The target is a cupin domain-containing protein from Chloroflexota, with the sequence: MNDNNFLSSGMVDPVEMLPGVHRRTMVTTDDMMLVEITLDKGAVVPMHRHANHQVGYVISGEIELTIDGVVRVCKPGDSYAMPGNVDHRALAVTDCLVIDIFAPPREDYR

The starting binder is a nanobody (VHH) of 114 residues: DVQLQESGGGLVQAGGSLRLSCAASGSINSMYIMGWWRQAPGKEREFVARIEIGRPPLLADSVKGRFTISIDSAENTLALQMNRLKPEDTAVYYCFAARYTLYWGQGTQVTVSS

Here is the predicted structure of the unmutated complex.
Amino acid sequence: MNDNNFLSSGMVDPVEMLPGVHRRTMVTTDDMMLVEITLDKGAVVPMHRHANHQVGYVISGEIELTIDGVVRVCKPGDSYAMPGNVDHRALAVTDCLVIDIFAPPREDYR
Amino acid sequence: DVQLQESGGGLVQAGGSLRLSCAASGSINSMYIMGWWRQAPGKEREFVARIEIGRPPLLADSVKGRFTISIDSAENTLALQMNRLKPEDTAVYYCFAARYTLYWGQGTQVTVSS
């Protein structure tokens, strides 16, 4: 048993993975990793893909997502999914906070 | 790993021009996104311009029409042409590039005197 089953956002230092895009890698199990992402207005996560399945949820702000060529603006309470190896892109329409879950965990985010 | 080195900063009179260059140690054509941010003393850093692969360049509203961003693939450099400079453009200018890892340059000072 370890204390990593509980983690508050304030206990994790953010990592800037792109200009204006910060992650906080929160709790992780063998099969899933939960990540907090903040994006400054206008920040972009360029079109990319990864083998990990990803789902997410908008906590605050508005984020434009392109997933497999389909463009939508997601707002607080909206969710989204990027199955493994599907191309996706994000553009922060406002300052935003989202939660992303990866399965399996992103090793580069540990 | 990629190393980025800015050059071209300096002191210039208002209304003047400068061209900043950002030289990369690895292939700049392999990057998904590149661009420029700036930070004036006592202020938060500010977006200036970027190029995202497959999309047209984007400039911040405050510099649109005055600044141009470009890539010179032959020289493996990212450039920022700054025209009609204003005292408000005074800042340290940082280039960045990213594919899977974010790389920042060390910054170059631009000072615009009135």
């Amino acid at each position: 048993m370890n204390d990593n089953n509980f983690l508050s956002s304030g206990m994790v230092d953010p990592v800037e993975m792109l200009p204006g895009v910060h992650r906080r890698t929160m709790v992780t199990t063998d099969d899933m990793m939960l990540v907090e992402i903040t994006l400054d207005k206008g920040a972009v996560v360029p079109m990319h893909r990864h083998a990990n399945h990803q789902v997410g949820y908008v906590i605050s702000g508005e984020i434009e997502l392109t997933i497999d060529g389909v463009v939508r603006v997601c707002k607080p309470g909206d969710s989204y999914a990027m199955p493994g190896n599907v191309d996706h892109r994000a553009l922060a329409v406002t300052d935003c906070l989202v939660i992303d879950i990866f399965a399996p965990p992103r090793e580069d985010y540990r | 790993d990629v190393q980025l080195q800015e050059s071209g900063g300096g002191l210039v009179q208002a209304g003047g021009s400068l061209r900043l260059s950002c030289a990369a140690s690895g292939s700049i054509n392999s990057m998904y996104i590149m661009g420029w941010w700036r930070q004036a003393p006592g202020k938060e850093r500010e977006f200036v311009a970027r190029i995202e692969i497959g999309r047209p360049p984007l400039l911040a509203d405050s510099v649109k029409g005055r600044f141009t961003i470009s890539i010179d693939s032959a020289e493996n450099t990212l450039a920022l042409q700054m025209n009609r400079l204003k005292p408000e453009d005074t800042a340290v200018y940082y280039c960045f590039a990213a594919r899977y890892t974010l790389y920042w340059g060390q910054g170059t000072q631009v000072t615009v005197s009135s």

Residues are numbered sequentially along each chain, not by an antibody scheme. The site on the target has two main parts. The stretch from E16 to P19 meets the binder's CDR3 and nearby framework, where binder residues W37, F96, L102 and W104 gather around target P19 and binder R45 forms a salt bridge with target E16. A second patch, made of target G42, V44, P46 and R89, meets CDR1 and CDR2.

All structures and outcomes here are computed rather than measured, with each change in binding reflecting how a structure prediction model rates that variant's interface. Every design is built on and compared with the best one so far, called the baseline, which is initially the starting nanobody.

## Design 1: T101P

Binder T101, in CDR3, has no steady contact with the target. Replacing it with proline is predicted to diminish binding, and the substitution is dropped. The variant cannot be placed reliably on the target. Proline restricts the backbone, so it may disturb the neighbouring L102, which does make contact.

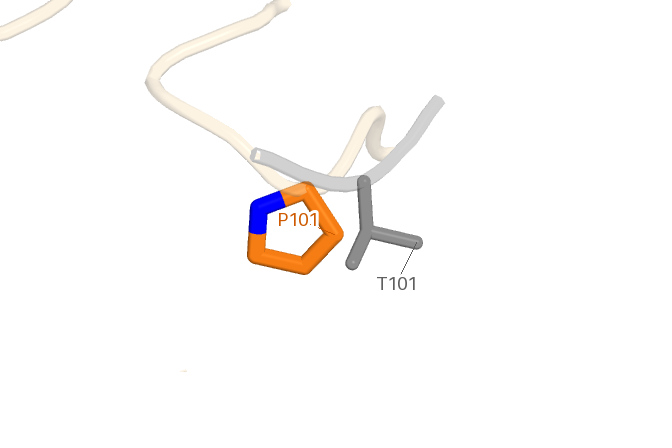
Close-up of T101P, with the old side chain in gray and the new one in orange; target residues, blue in these views, are too distant to appear here. Each close-up shows one of several predicted models, with close polar atoms joined by dashes; only those that persist from model to model count as bonds in the text.

## Design 2: Y100E + T101P

The same proline is paired with a glutamate at binder Y100, another CDR3 residue without a steady partner. This pair is also expected to hurt and is not kept. No dependable binding mode emerges, and because the proline is unfavourable alone, little can be concluded about the glutamate.

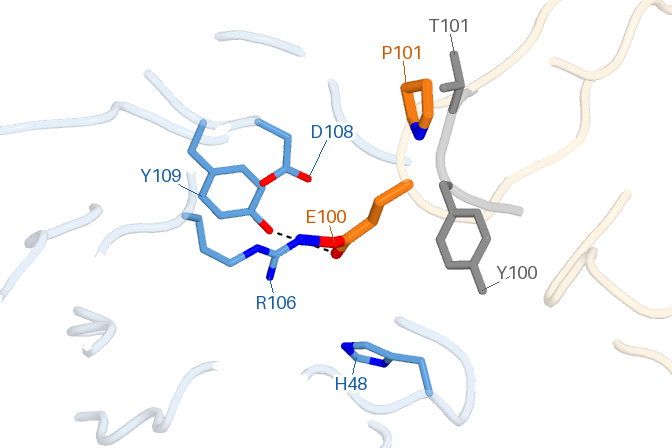
Y100E + T101P, shown with target H48, R106, D108 and Y109.

## Design 3: R55W

In CDR2, binder R55 lies against target R89, placing two positive charges close together. Tryptophan here is predicted to leave binding about the same, so the baseline stands. The indole also rests on R89. Removing the like charge in this way appears insufficient to improve the interface.

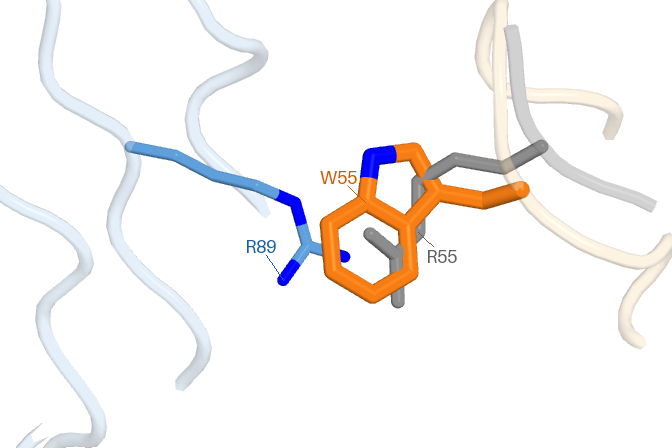
R55W beside target R89.

## Design 4: F96I + L102Y

Both substitutions fall in CDR3, where F96 touches target P19 and L102 lies along target E16, M17, L18 and P19. Together they are predicted to diminish binding and are discarded. The modelled complex is too uncertain to assign new contacts. Losing the ring at 96 or adding bulk at 102 could each spoil the fit around P19.

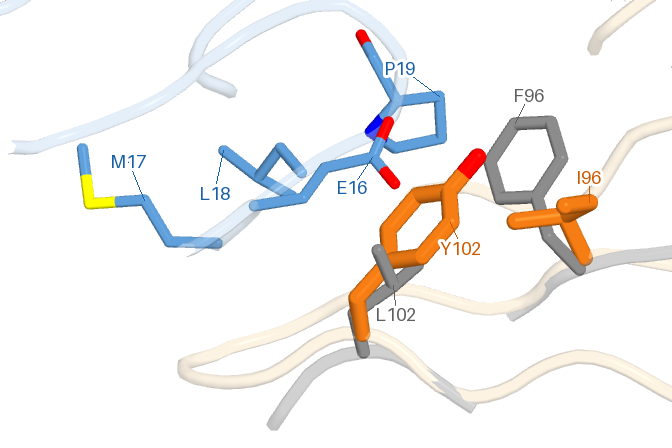
F96I + L102Y laid onto the baseline pose, with target E16, M17, L18 and P19.

## Design 5: Y32H + I33R

The CDR1 neighbours Y32 and I33 both rest on target P46. Changing them to histidine and arginine is expected to hurt, leaving the baseline as it is. The variant finds no convincing position on the target. A proline ring offers a charged side chain little, so arginine may be a poor match, though its effect cannot be separated from that of histidine.

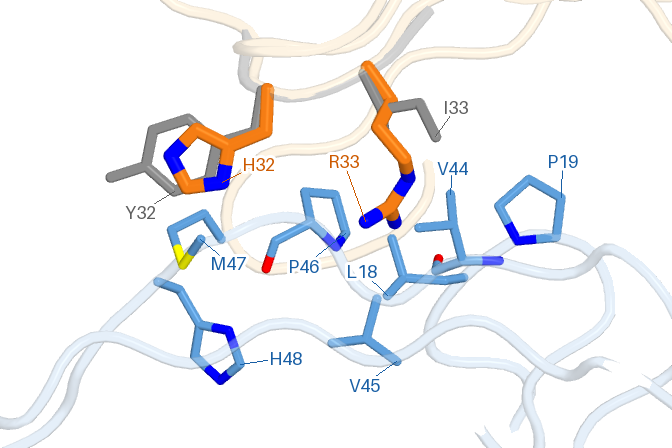
Y32H + I33R superposed on the baseline pose, among target residues including P19, V44 and P46.

## Design 6: R55K + L102R

Lysine replaces binder R55 beside target R89, and arginine replaces binder L102 against target E16 to P19. The combination is predicted to diminish binding and is set aside. Its contacts cannot be read with confidence. Lysine preserves the like charge, while arginine puts a long, charged group where a nonpolar one fitted, which may cost more than any attraction to E16 returns.

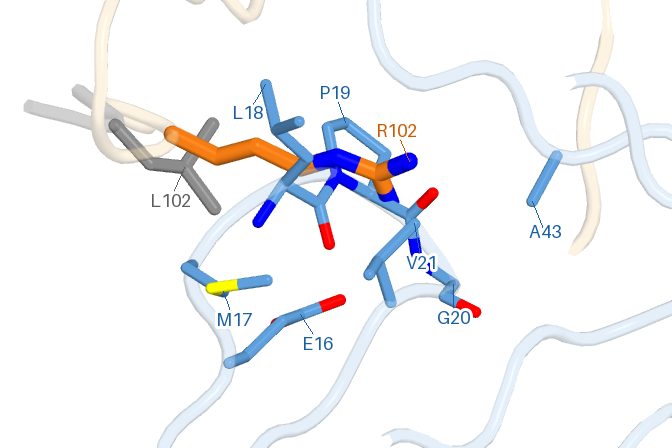
L102R laid onto the baseline pose, with target E16 to V21 and A43.

## Design 7: I33V + E52W

Binder I33 and E52 both touch target P46, and E52, in CDR2, also forms a salt bridge with target R89. Shortening the first to valine and turning the second into tryptophan is expected to hurt, so neither is retained. There is no reliable pose to inspect. Tryptophan cannot form the salt bridge, a plausible cost, but the smaller valine may contribute too.

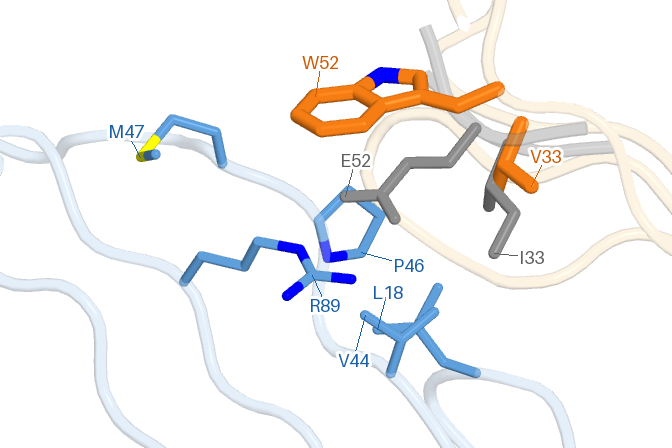
I33V + E52W overlaid on the baseline pose, with target L18, V44, P46, M47 and R89.

## Design 8: Y32D + R55Y

Aspartate replaces binder Y32, which rests on target P46, and tyrosine replaces binder R55, next to target R89. This design is predicted to boost binding and becomes the baseline.

D32 keeps the contact with P46, and Y55 lies against R89 without a like charge. In the framework, binder W37 gains contact with target G20, and binder W104 forms a hydrogen bond to target E16. Relief of repulsion may contribute, but R55W also removes that charge without benefit. The gain could therefore come from tyrosine in particular, from the aspartate, or from both.

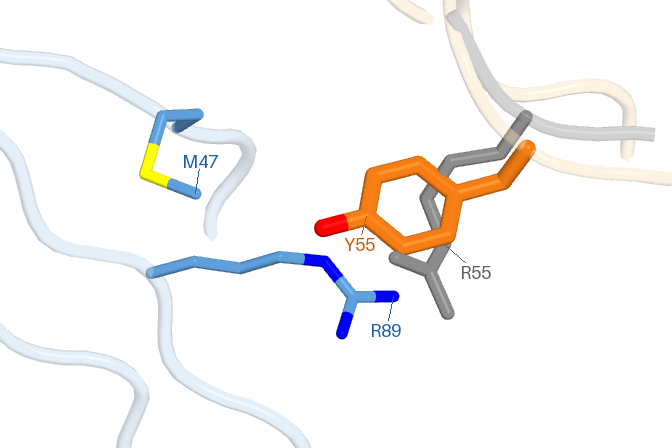
R55Y with target M47 and R89.

## Design 9: F96L

On the new baseline, leucine replaces binder F96, whose ring meets target P19. The substitution is expected to hurt, and phenylalanine stays. Although the variant's placement is uncertain, aromatic faces generally pair well with proline rings, and a smaller aliphatic side chain probably covers P19 less well.

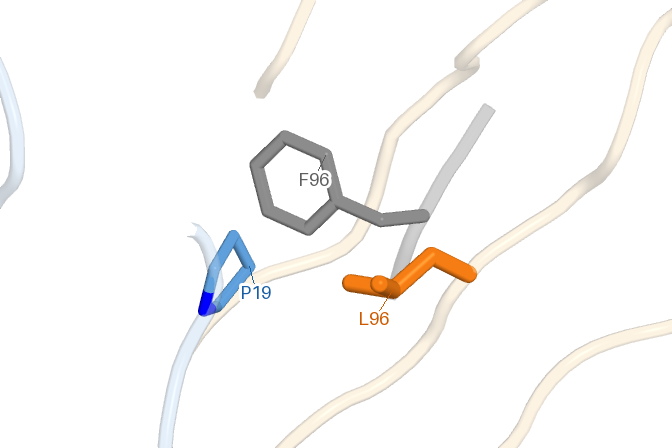
F96L next to target P19.

## Design 10: L102Q

Binder L102, spanning target E16 to P19, becomes glutamine. This is predicted to diminish binding sharply and is rejected. No trustworthy arrangement of the complex results. Glutamine is close to leucine in size, which suggests that the difficulty is a polar amide against a largely nonpolar surface.

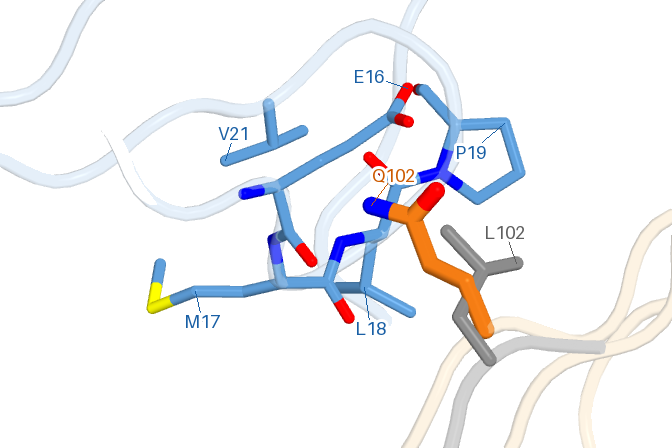
L102Q laid onto the baseline pose, with target E16 to P19 and V21.

## Design 11: F96I + L102S

Isoleucine replaces binder F96 at target P19, while serine replaces binder L102 along target E16 to P19. The pair is expected to hurt and is not carried forward. I96 still reaches P19, but S102 only grazes the stretch that leucine covered, and binder W37 loses target G20. Reduced nonpolar packing is a likely cause, to which either substitution could contribute.

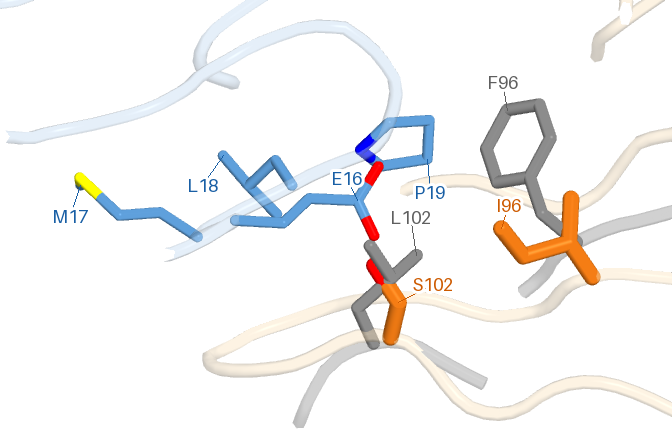
F96I + L102S with target E16, M17, L18 and P19.

## Design 12: I33P

In the current baseline, binder I33 sits against target V44 and P46. Proline at this position is predicted to diminish binding greatly, so isoleucine remains. The variant has no well-defined pose. Proline lacks both the reach of isoleucine and a backbone amide hydrogen, so it may lose packing and distort the end of CDR1.

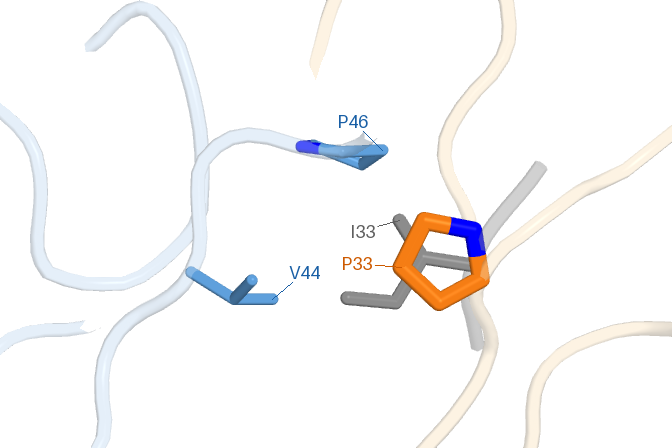
I33P superposed on the baseline pose, with target V44 and P46.

## Design 13: L102P

Proline now replaces binder L102, the CDR3 residue lying along target E16 to P19. It is predicted to boost binding strongly and joins Y32D + R55Y in the baseline.

P102 touches the same target residues as leucine, and the differences appear elsewhere. Binder I33 gains target P19 as binder W37 loses it, and framework F47 meets target G42. Binder E44 also comes near the like-charged target D95. A compact, nonpolar ring may preserve the local packing while stiffening CDR3 and letting the nanobody settle more favourably.

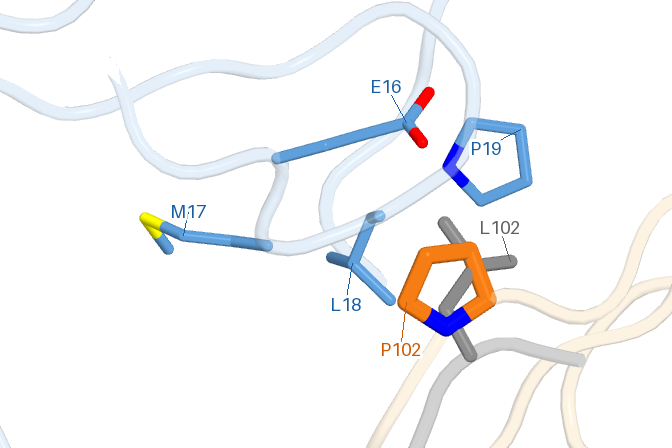
L102P against target E16, M17, L18 and P19.

## Design 14: I33V + M34V

Binder I33 now contacts target P19, V44 and P46, whereas its CDR1 neighbour M34 has no steady partner. Valine at both positions is expected to hurt, and the baseline is unchanged. V33 retains only P46, V34 still makes no steady contact, and binder E52 picks up contact with P46. The shorter reach at 33 is the most visible candidate for the loss.

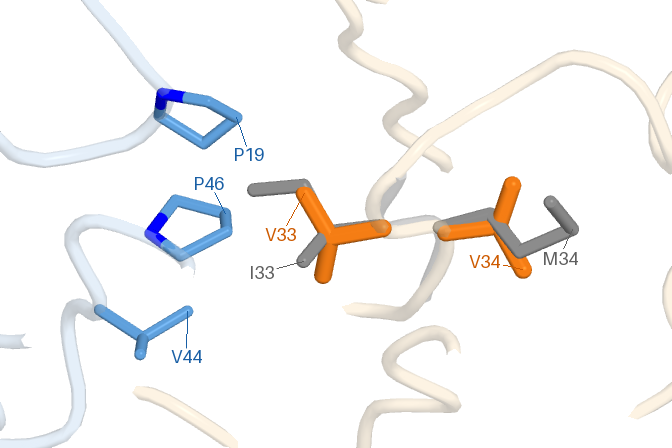
I33V + M34V with target P19, V44 and P46.

## Design 15: I33V

Here I33V stands alone, trimming a single carbon from the binder side chain that touches target P19, V44 and P46. It is predicted to diminish binding severely and is not adopted. Again only the P46 contact survives, which suggests that the full length of isoleucine is needed to bridge the two parts of the site. The milder loss alongside M34V is not clearly explained by the contacts.

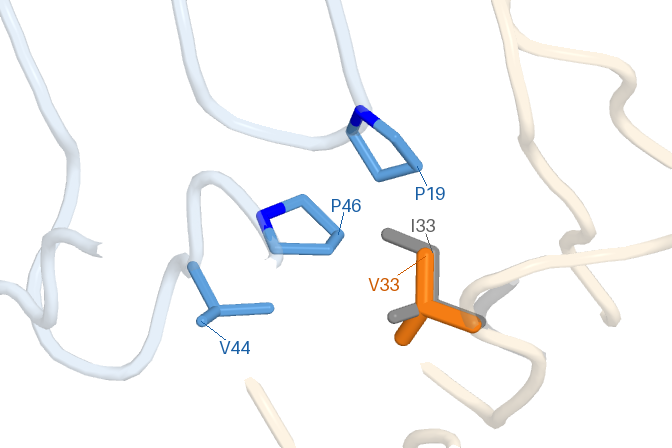
I33V with target P19, V44 and P46.

## Design 16: T101P

T101P returns in a baseline where binder T101 precedes P102 and just brushes target M17. This time it is expected neither to help nor to hurt appreciably, and threonine is kept.

P101 likewise only skims M17. Binder Y100 settles against M17, binder W37 regains target P19, and binder E44 is no longer close to target D95, all without net benefit. The contrast with Design 1 suggests that a loop already shaped by P102 accepts a neighbouring proline more easily.

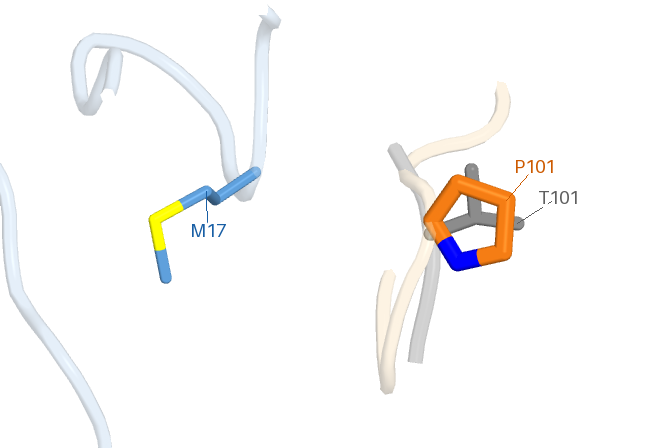
T101P near target M17.

## Design 17: R50S + F96W

Binder R50, in CDR2, donates a hydrogen bond to the backbone of target G42 and lies on target V44, although it is near the positive target R89. Binder F96 rests on target P19. Substituting serine and tryptophan, respectively, is predicted to diminish binding, and both are dropped.

S50 loses the hydrogen bond and scarcely reaches V44. W96 keeps P19, but binder I33 and A98 lose it. Binder W37 gains P19, binder E52 gains target P46 and a hydrogen bond to the backbone of target M47, and the like-charge pairing of binder E44 with target D95 disappears. These gains apparently do not offset the missing arginine contacts, possible crowding by tryptophan, or both.

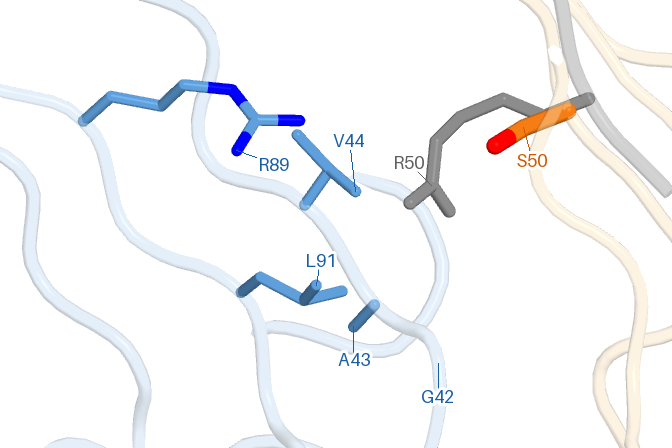
R50S with target G42, A43, V44, R89 and L91.

## Design 18: L58A + Y100E

Alanine replaces L58 in CDR2, which has no steady target contact, and glutamate replaces Y100 in CDR3, which lightly touches target M17. The pair is expected to help and enters the baseline.

A58 still lacks a steady partner, E100 only brushes M17, and binder I33 loses its contact with target V44. These contacts do not explain the gain. An indirect effect on loop shape or overall charge is possible, and neither substitution can be credited alone.

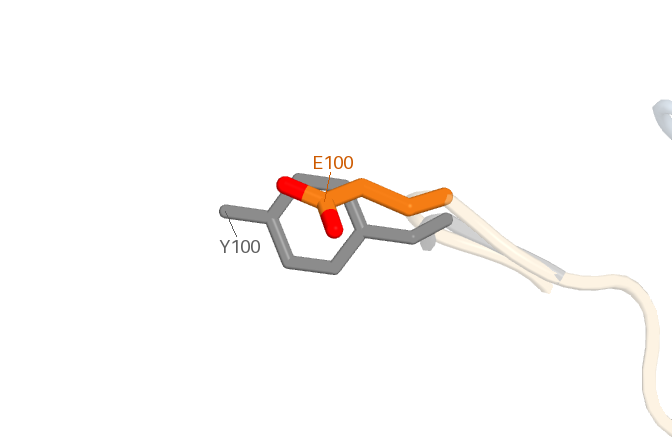
Y100E, with no target residue near enough to be drawn.

## The resulting nanobody

Design 18 is the best overall. It carries Y32D + R55Y + L58A + Y100E + L102P, has a confidently modelled interface, and is predicted to bind far better than the starting nanobody.

Its sequence is: DVQLQESGGGLVQAGGSLRLSCAASGSINSMDIMGWWRQAPGKEREFVARIEIGYPPALADSVKGRFTISIDSAENTLALQMNRLKPEDTAVYYCFAARETPYWGQGTQVTVSS

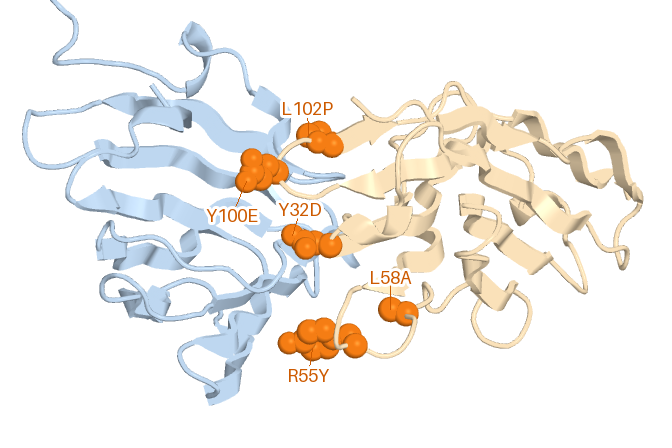
The whole final complex, with the target in pale blue, the binder in pale orange and the side chains that differ from the start as orange spheres.

## What the target favours

The predictions favour close, nonpolar packing around target P19, supplied by binder I33, F96, A98, P102 and W104, the last of which also hydrogen bonds to target E16. Position 102 does best with compact, rigid proline. Glutamine there is strongly disfavoured, and designs containing serine, arginine or tyrosine also fall behind. Position 33 favours isoleucine, which reaches both target P19 and P46, well above valine or proline. At 96, phenylalanine is preferred to leucine, and no design with isoleucine or tryptophan improves on it.

On the second patch, the favoured arrangement keeps binder R50 on the backbone of target G42 and binder E52 in a salt bridge with target R89, with framework W37 and F47 adding packing nearby. Binder D32 against P46 and uncharged Y55 against R89 are predicted to help as a pair, as are the peripheral A58 and E100.

The predictions thus argue against shortening binder residue 33, placing polar groups at 102, or giving up the polar contacts of residues 50 and 52, although those two are changed only alongside other substitutions. Proline has to be judged by position: it is strongly favoured at 102, strongly disfavoured at 33, and at best neutral at 101.